# Nanobody variants against a Drexlerviridae minor capsid protein

The target is the minor capsid protein from Drexlerviridae.

Target sequence: MPAGLQAWDASGNLVVDLGDFSTRFVVRQNISFPRTTRAVSFNVAGLTGANSFAVVMVASAGAVYKPSYAAVTKNGGVDVLYLPTSNPFVDQTLTIEVYVFN

Starting nanobody, numbered sequentially along the chain: EVQLVESGGGLVQPGGSLRLSCAASGFTFSFIMMSWVRQAPGKGLEWVAVIDDRINYIDYVDSVKGRFTISRDNAKKSLYLQMNSLRAEDTAVYYCAREEPIQDDTGGDGLVRGQGTLVTVSS

This is the structural model for those sequences.
């Protein structure tokens, strides 16, 4: 029997289908992202960047801000980036989830 | 030691073109977000363009969209800004910059930049 990950949005649409891959939750991390910076990192011991990903789950100042941030896994941790050329308008606490896959 | 060295600035007429280059050393170039930041006379810093290859992301400030192109060559550890259709308001010192992630919420500025290269757009 194949193993995989399927995920659905709030409307019930299938938005992730990994087929034969397995995916494991690693950590949920809240990070402080001051408006005076454009990048913050945190450590995740033993993380291998090539078989992992991270997701911005919550932006404390409001969901409208989530698309301005990206979480990028690397060996040993996660970089969280503010993407627009404009400076951040508001301080955030961002909730980041990290996953690994086979 | 981290070094960023900009070149390619100069005097150009409106409507002209310049290509800025940035040579980077002392860090792992291919795993960091890079940007071009400019400072016009008497003004603060303005982020002009940003690039991160890991997430295939490029963005520009609205005033330069369609005219400027950021690119990088990771093998040469180089960042570029192709500037076309230059206008007087593009006159500034242009800096190559990297966005060093800060650890935790220290509130510090993680921006690392070179000495800059002057672009003057004038008749």
């Amino acid at each position: 029997m194949p193993a995989g990950l399927q995920a659905w949005d709030a409307s019930g649409n299938l938005v992730v289908d990994l087929g034969d891959f397995s995916t494991r939750f690693v950590v949920r991390q809240n990070i402080s992202f001051p408006r005076t910076t454009r990048a913050v990192s945190f450590n995740v011991a033993g993380l291998t960047g090539a078989n992992s990903f991270a997701v911005v789950m919550v932006a404390s100042a409001g969901a409208v801000y989530k698309p301005s941030y990206a979480a990028v896994t690397k060996n040993g941790g996660v970089d969280v980036l503010y993407l627009p050329t404009s400076n951040p308008f508001v301080d955030q606490t961002l909730t980041i989830e990290v996953y690994v896959f086979n | 030691e981290v070094q960023l060295v900009e070149s390619g600035g100069g005097l150009v007429q409106p409507g002209g073109s310049l290509r800025l280059s940035c040579a980077a050393s002392g860090f792992t170039f291919s795993f960091i977000m890079m940007s071009w930041v400019r400072q016009a006379p008497g003004k603060g810093l303005e982020w002009v363009a940003v690039i991160d290859d890991r997430i295939n992301y490029i963005d520009y400030v609205d005033s330069v969209k369609g005219r400027f192109t950021i690119s990088r060559d990771n093998a040469k550890k180089s960042l570029y800004l192709q500037m076309n259709s230059l206008r007087a308001e593009d006159t500034a010192v242009y800096y190559c910059a990297r966005e060093e992630p800060i650890q935790d919420d220290t509130g510090g500025d993680g921006l690392v930049r070179g000495q800059g290269t002057l672009v003057t757009v004038s008749s």

Every structure and every verdict on binding here comes from computation, with no laboratory measurement behind it.

## Across the CDR loops

What does D105N, in the binder's CDR3, do? The candidate ranks about level with the starting design, which remains the baseline. Neither Asp105 nor Asn105 makes steady contact with the target, so removing the charge seems to matter little in this setting.

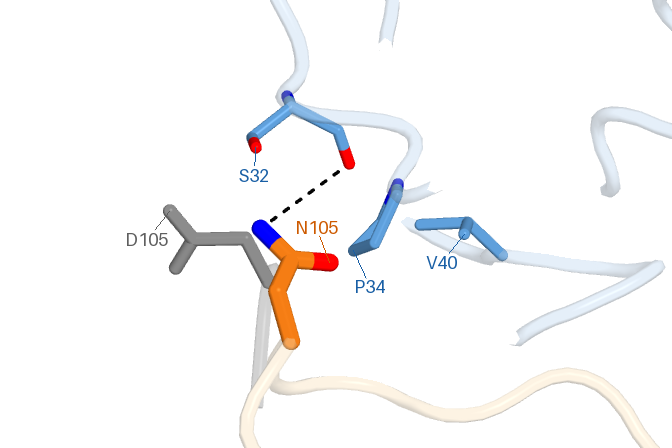
D105N near target Ser32, Pro34 and Val40, with the old side chain gray, the new one orange and target residues blue. These views use one predicted model apiece and draw its polar contacts as dashes; the description keeps to bonds found in a majority of the models.

How does Y57V/I102H/Q103V, spanning CDR2 and CDR3, fare? It ranks far worse, and no reliable complex emerges. In the baseline, binder Tyr57 rests against target Leu83 and hydrogen-bonds to its backbone. Binder Ile102 touches target Thr37 and Val40 while pairing backbones with Ala39 and Ser41, and binder Gln103 also bonds to that serine. Any of the replacements could be responsible.

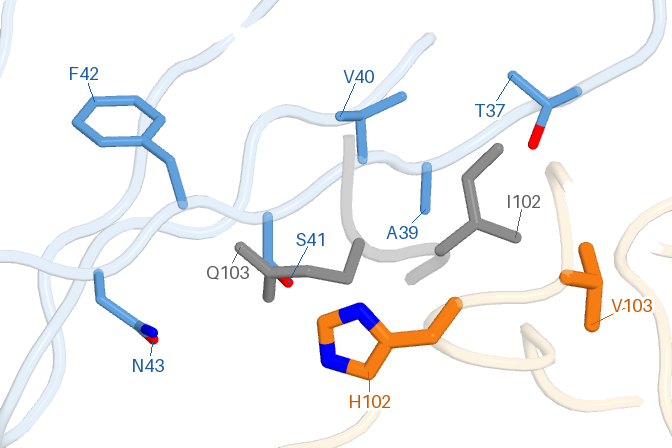
I102H/Q103V overlaid on the baseline pose, near target Thr37, Val40 and Ser41.

What follows from M33V in CDR1? The modelled interface deteriorates sharply, leaving the binder's placement uncertain. Binder Met33 lies against target Leu81. Valine is also hydrophobic, but its short, branched side chain may be unable to reach that leucine.

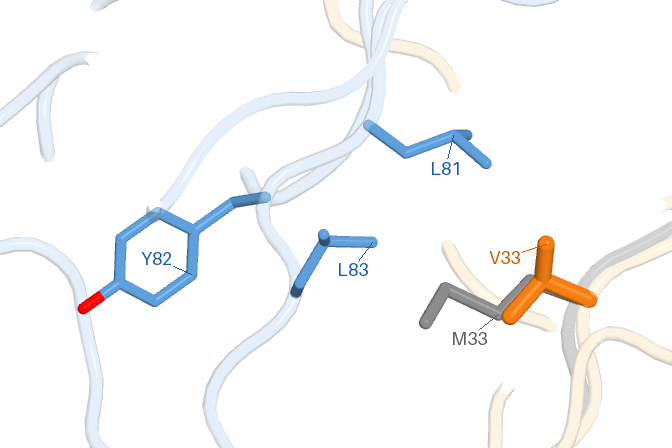
M33V overlaid on the baseline pose, beside target Leu81, Tyr82 and Leu83.

What about R54K in CDR2? This replacement is predicted to diminish binding greatly, and yields no dependable bound structure. Binder Arg54 leans on target Val72 and forms a salt bridge with target Asp79. Lysine keeps the positive charge, which suggests that arginine's reach or its flat guanidinium group matters too.

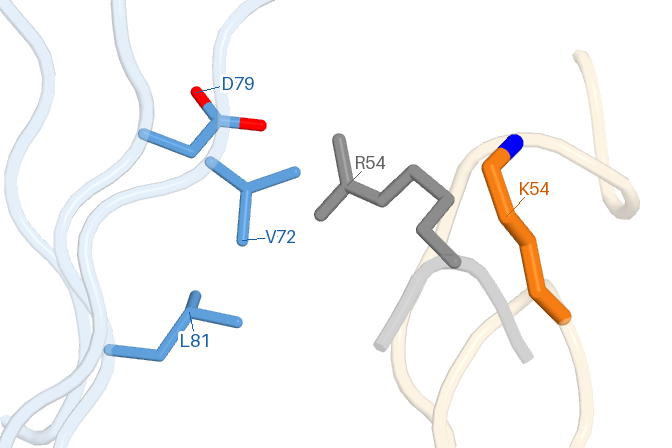
R54K overlaid on the baseline pose, with target Val72, Asp79 and Leu81.

## CDR3 and the neighboring CDR2 face

What happens when Q103N shortens a CDR3 side chain? The modelled interface improves, and this candidate becomes the baseline. Binder Gln103 hydrogen-bonds to target Ser41, whereas Asn103 bonds to both Ser41 and Asn43 of the target and fits closely against the serine. The shorter amide appears better placed for these polar strand residues, even though binder Ile102 loses contact with target Thr37.

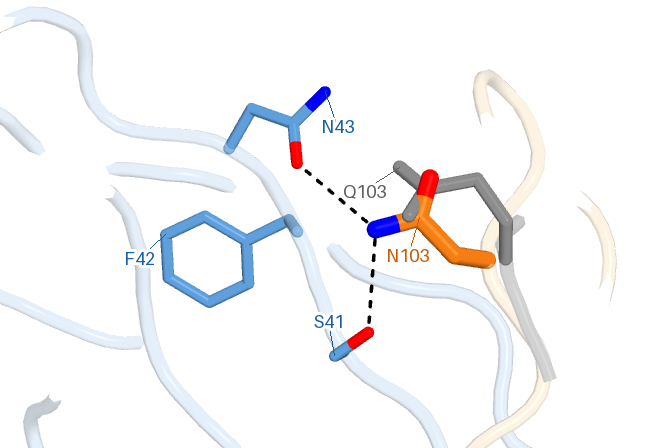
Q103N beside target Ser41, Phe42 and Asn43.

Where does P101Y, also in CDR3, rank? Far worse than the baseline. Binder Pro101 nestles against target Ala39, Val40, Ser41 and Asp79, while tyrosine retains only Ser41 and Asp79. The binder shifts, and its Asn103 loses both the close fit with target Ser41 and the bond to target Asn43. The aromatic ring is probably too bulky for a site that suits compact proline.

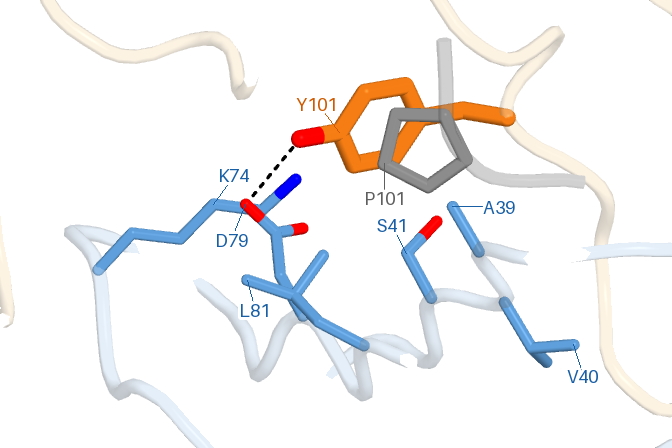
P101Y among target Ala39, Val40, Ser41 and Asp79.

What is the effect of E99Y at the base of CDR3? The candidate underperforms badly in silico and cannot be placed on the target with confidence. Binder Glu99 lies against target Arg38 and forms a salt bridge with it. A neutral, larger tyrosine cannot supply that charge pairing and may also crowd the site.

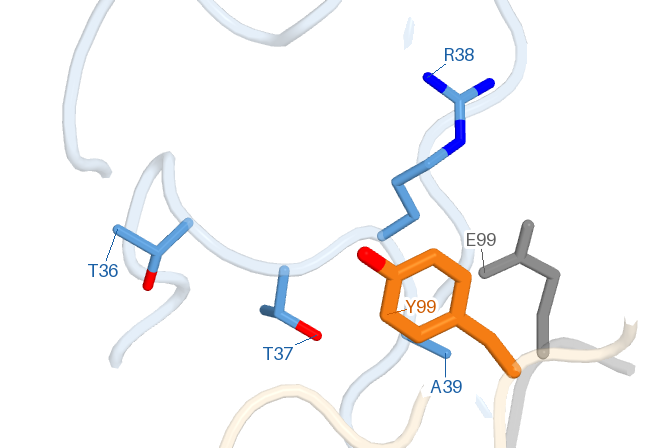
E99Y near target Thr37, Arg38 and Ala39.

How does CDR2 respond to D52L/R54V/D59F? The candidate ranks far worse, with no convincing bound arrangement. Binder Asp52 only grazes target Leu81, but binder Arg54 pairs with target Asp79, and binder Asp59 bonds to the backbone of target Thr85. Hydrophobic side chains cannot make those polar links, a plausible cause, although the individual effects are not separated.

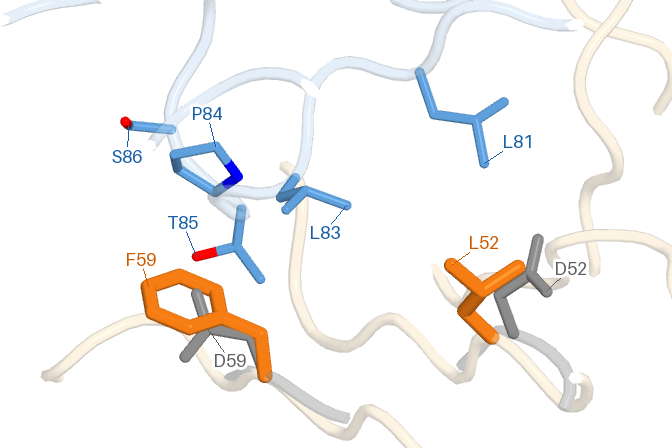
D52L/D59F overlaid on the baseline pose, near target Leu81, Leu83 and Thr85.

What does D104I do in CDR3? It is predicted to boost binding greatly, and joins Q103N in the baseline. Binder Asp104 has no steady partner. Ile104 settles against target Gln29, Ile31 and Phe42, and its backbone hydrogen-bonds to that of target Ser41. Covering this largely nonpolar patch and extending the backbone pairing probably outweigh the loss of packing between binder Asn103 and target Ser41.

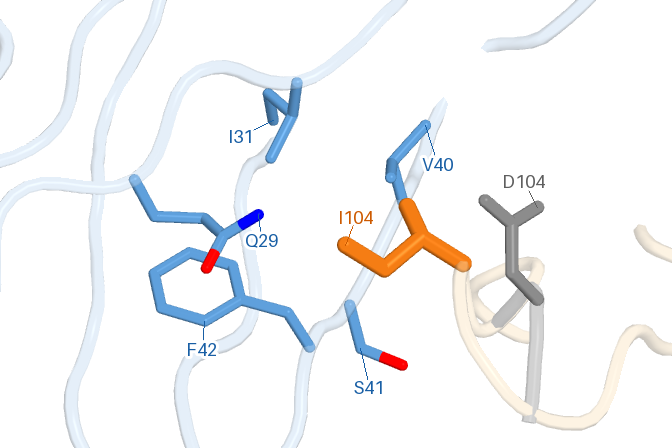
D104I with target Gln29, Ile31, Ser41 and Phe42.

How does R54K/E99P/N103S, in CDR2 and CDR3, compare? The modelled interface deteriorates severely, and the binder finds no trustworthy position. The replacements alter the partners of target Asp79, Arg38, Ser41 and Asn43. R54K alone is damaging in the starting design and might suffice here, but proline also removes a salt bridge, and serine may not span the bonds made by binder Asn103.

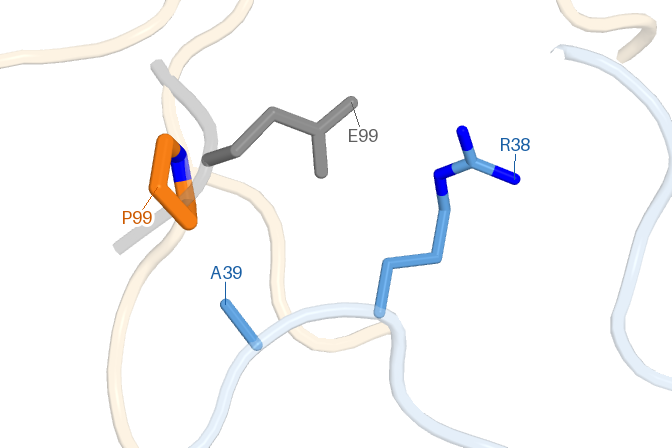
E99P overlaid on the baseline pose, beside target Arg38 and Ala39.

## Around target Leu81 to Thr85

What comes of Y57M in CDR2? The ranking is essentially unchanged, so the baseline keeps Tyr57. Methionine still lies against target Leu83 but gives up the hydrogen bond to its backbone, suggesting that this bond is dispensable. Nearby changes may offset one another: binder Met33 and Val50 gain contact with target Arg38, and binder Trp47 with target Phe89. Meanwhile, binder Trp47 and Val50 leave target Thr85, and binder Arg54 leaves target Val72.

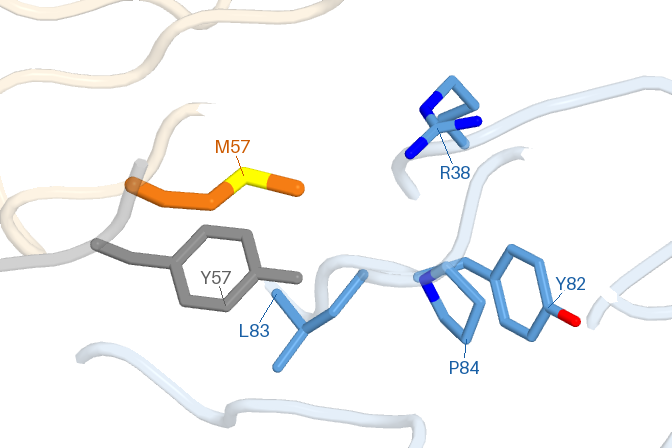
Y57M near target Arg38, Leu83 and Pro84.

What if M33W puts a larger side chain in CDR1? Predicted binding diminishes steeply, and the complex is no longer well defined. In this baseline, binder Met33 only brushes target Leu81, Tyr82 and Leu83, yet light contact need not mean spare room. With valine and tryptophan both faring poorly, the position may need a slender, flexible chain, either for fit or to support the binder's own loops.

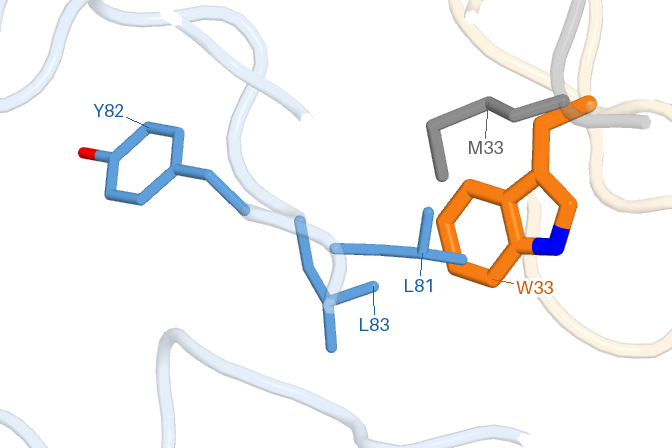
M33W overlaid on the baseline pose, with target Leu81, Tyr82 and Leu83.

How does D59W in CDR2 perform? It underperforms in silico and is set aside. Binder Asp59 touches target Thr85 and bonds to its backbone, whereas tryptophan rests on target Pro84. Binder Trp47 and Val50 also lose that threonine, and binder Tyr57 loses its bond to target Leu83. Although binder Ile102 regains target Thr37, the large ring seems a poor substitute for a small hydrogen-bond acceptor beside this loop.

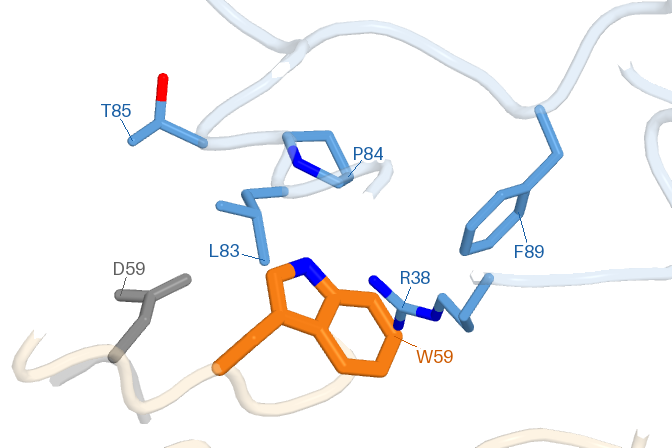
D59W near target Leu83, Pro84 and Thr85.

## CDR3 and the surrounding loops

What changes with I104Q in CDR3? Predicted binding holds about steady, and Ile104 stays in the baseline. Glutamine keeps the contact with target Ile31 and the backbone bond to target Ser41, while losing target Gln29 and Phe42. Strong hydrophobicity therefore seems optional here, provided the residue reaches the patch and preserves the backbone pairing.

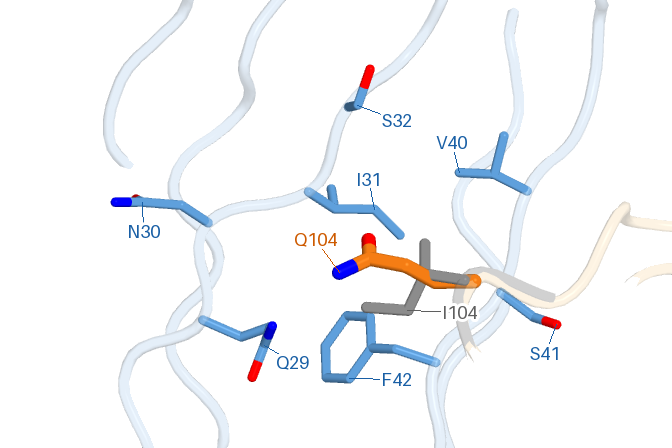
I104Q with target Gln29, Ile31, Ser41 and Phe42.

What results from F31P/Y57R/E100G, with a replacement in each CDR? The candidate ranks far worse and has no credible docked structure. Binder Phe31 and Glu100 only skim target Asp79 and Ala39, respectively, while binder Tyr57 sits on target Leu83. Proline and glycine could reshape the loops, and arginine brings a charge toward a leucine, but the cause cannot be singled out.

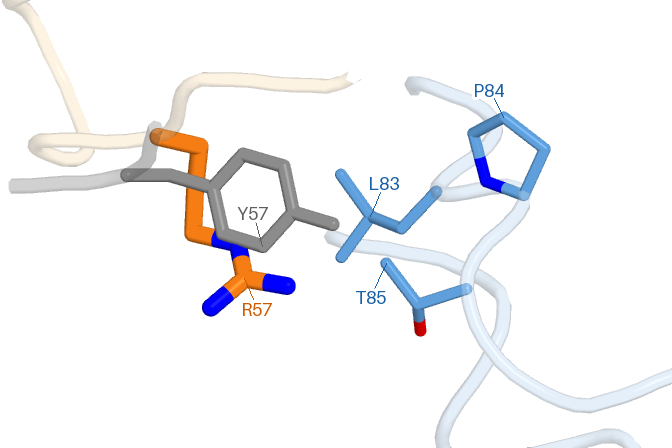
Y57R beside target Leu83, Pro84 and Thr85.

How does I32A/D105N/D109G, in CDR1 and CDR3, turn out? It outperforms the baseline in silico, and all three replacements are carried forward. Binder Asp105 scarcely reaches target Asn43, whereas Asn105 lies against it and bonds to its backbone. Binder positions 32 and 109 have no steady target contact before or after.

Elsewhere, binder Trp47 and Val50 trade target Thr85 for target Phe89 and Arg38, respectively. Binder Asp59 gains a hydrogen bond to that threonine, while the backbone of binder Val61 loses one. D105N alone is neutral in the starting design, so the intervening CDR3 replacements may have brought it within reach, or the benefit may come from I32A or D109G.

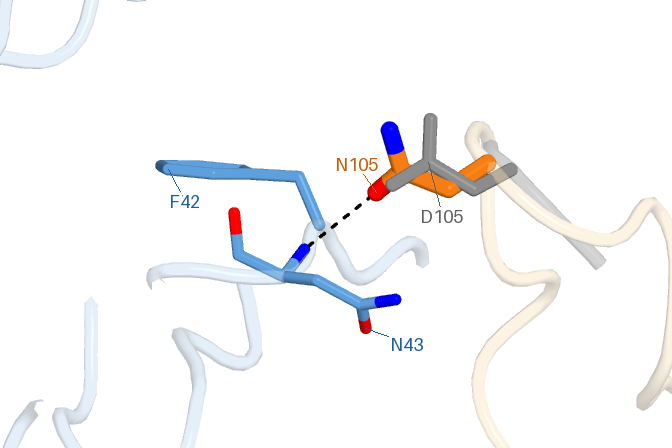
D105N beside target Phe42 and Asn43.

What does N103Q/I104H/T106Y do to CDR3? The modelled interface deteriorates greatly, so the baseline stands. Binder Gln103 loses the hydrogen bonds to target Ser41 and Asn43. Binder His104 keeps the backbone pairing, touches target Ile31 and Phe42, and bonds to target Gln29 and the backbone of Asn30. Binder position 106 has no steady partner either way.

The recently gained contacts of binder Trp47, Val50 and Asp59 also disappear. Losing Asn103 is a plausible contributor, given the earlier comparison with glutamine, but this candidate does not isolate it.

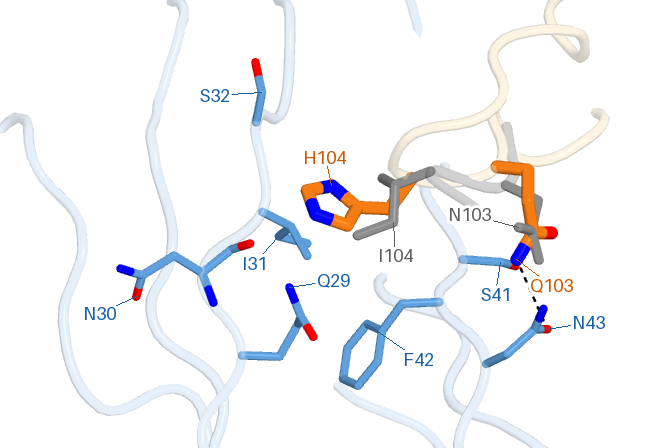
N103Q/I104H with target Gln29, Asn30, Ile31, Ser41, Phe42 and Asn43.

## The interface as a whole

The best design overall carries I32A/Q103N/D104I/D105N/D109G. It ranks far better than the start, and its interface is predicted with confidence.

Final sequence: EVQLVESGGGLVQPGGSLRLSCAASGFTFSFAMMSWVRQAPGKGLEWVAVIDDRINYIDYVDSVKGRFTISRDNAKKSLYLQMNSLRAEDTAVYYCAREEPININTGGGGLVRGQGTLVTVSS

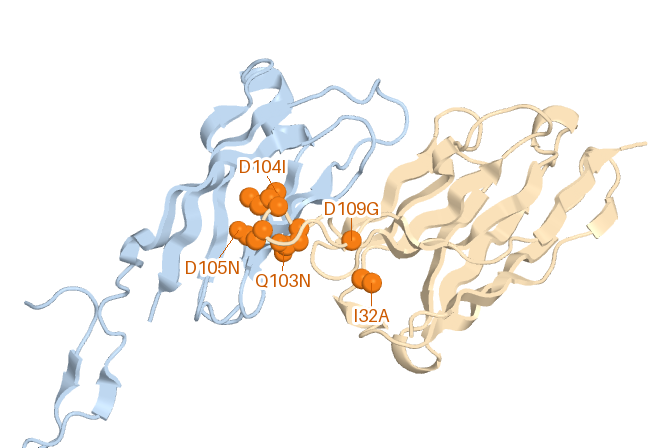
The whole final complex, with the target pale blue, the binder pale orange and side chains that differ from the start as orange spheres.

The predictions favor a CDR3 that runs along the target strand around Ala39 to Asn43, paired through the backbones of binder residues 102 and 104. On the binder, they prefer compact Pro101, the short amide of Asn103, and isoleucine or glutamine at 104 to reach the patch around target Ile31 and Phe42. Binder Asn105 extends the contact to target Asn43, though its own benefit is unproven.

Beside that strand, they favor slender binder Met33 against target Leu81, binder Arg54 opposite target Asp79, and acidic binder Glu99 next to target Arg38, although this last pair shows packing without a salt bridge in the final model. Binder position 57 accepts tyrosine or methionine against target Leu83, and small, polar binder Asp59 suits target Thr85. In the binder's framework, Trp47 meets target Arg38 and Phe89, and Asp62 bonds to target Ser86.

The predictions disfavor bulky aromatics at binder positions 33, 59, 99 and 101, and even such seemingly mild replacements as M33V and R54K. They lean toward keeping these established contacts and adding new ones where CDR3 runs beside the target strand.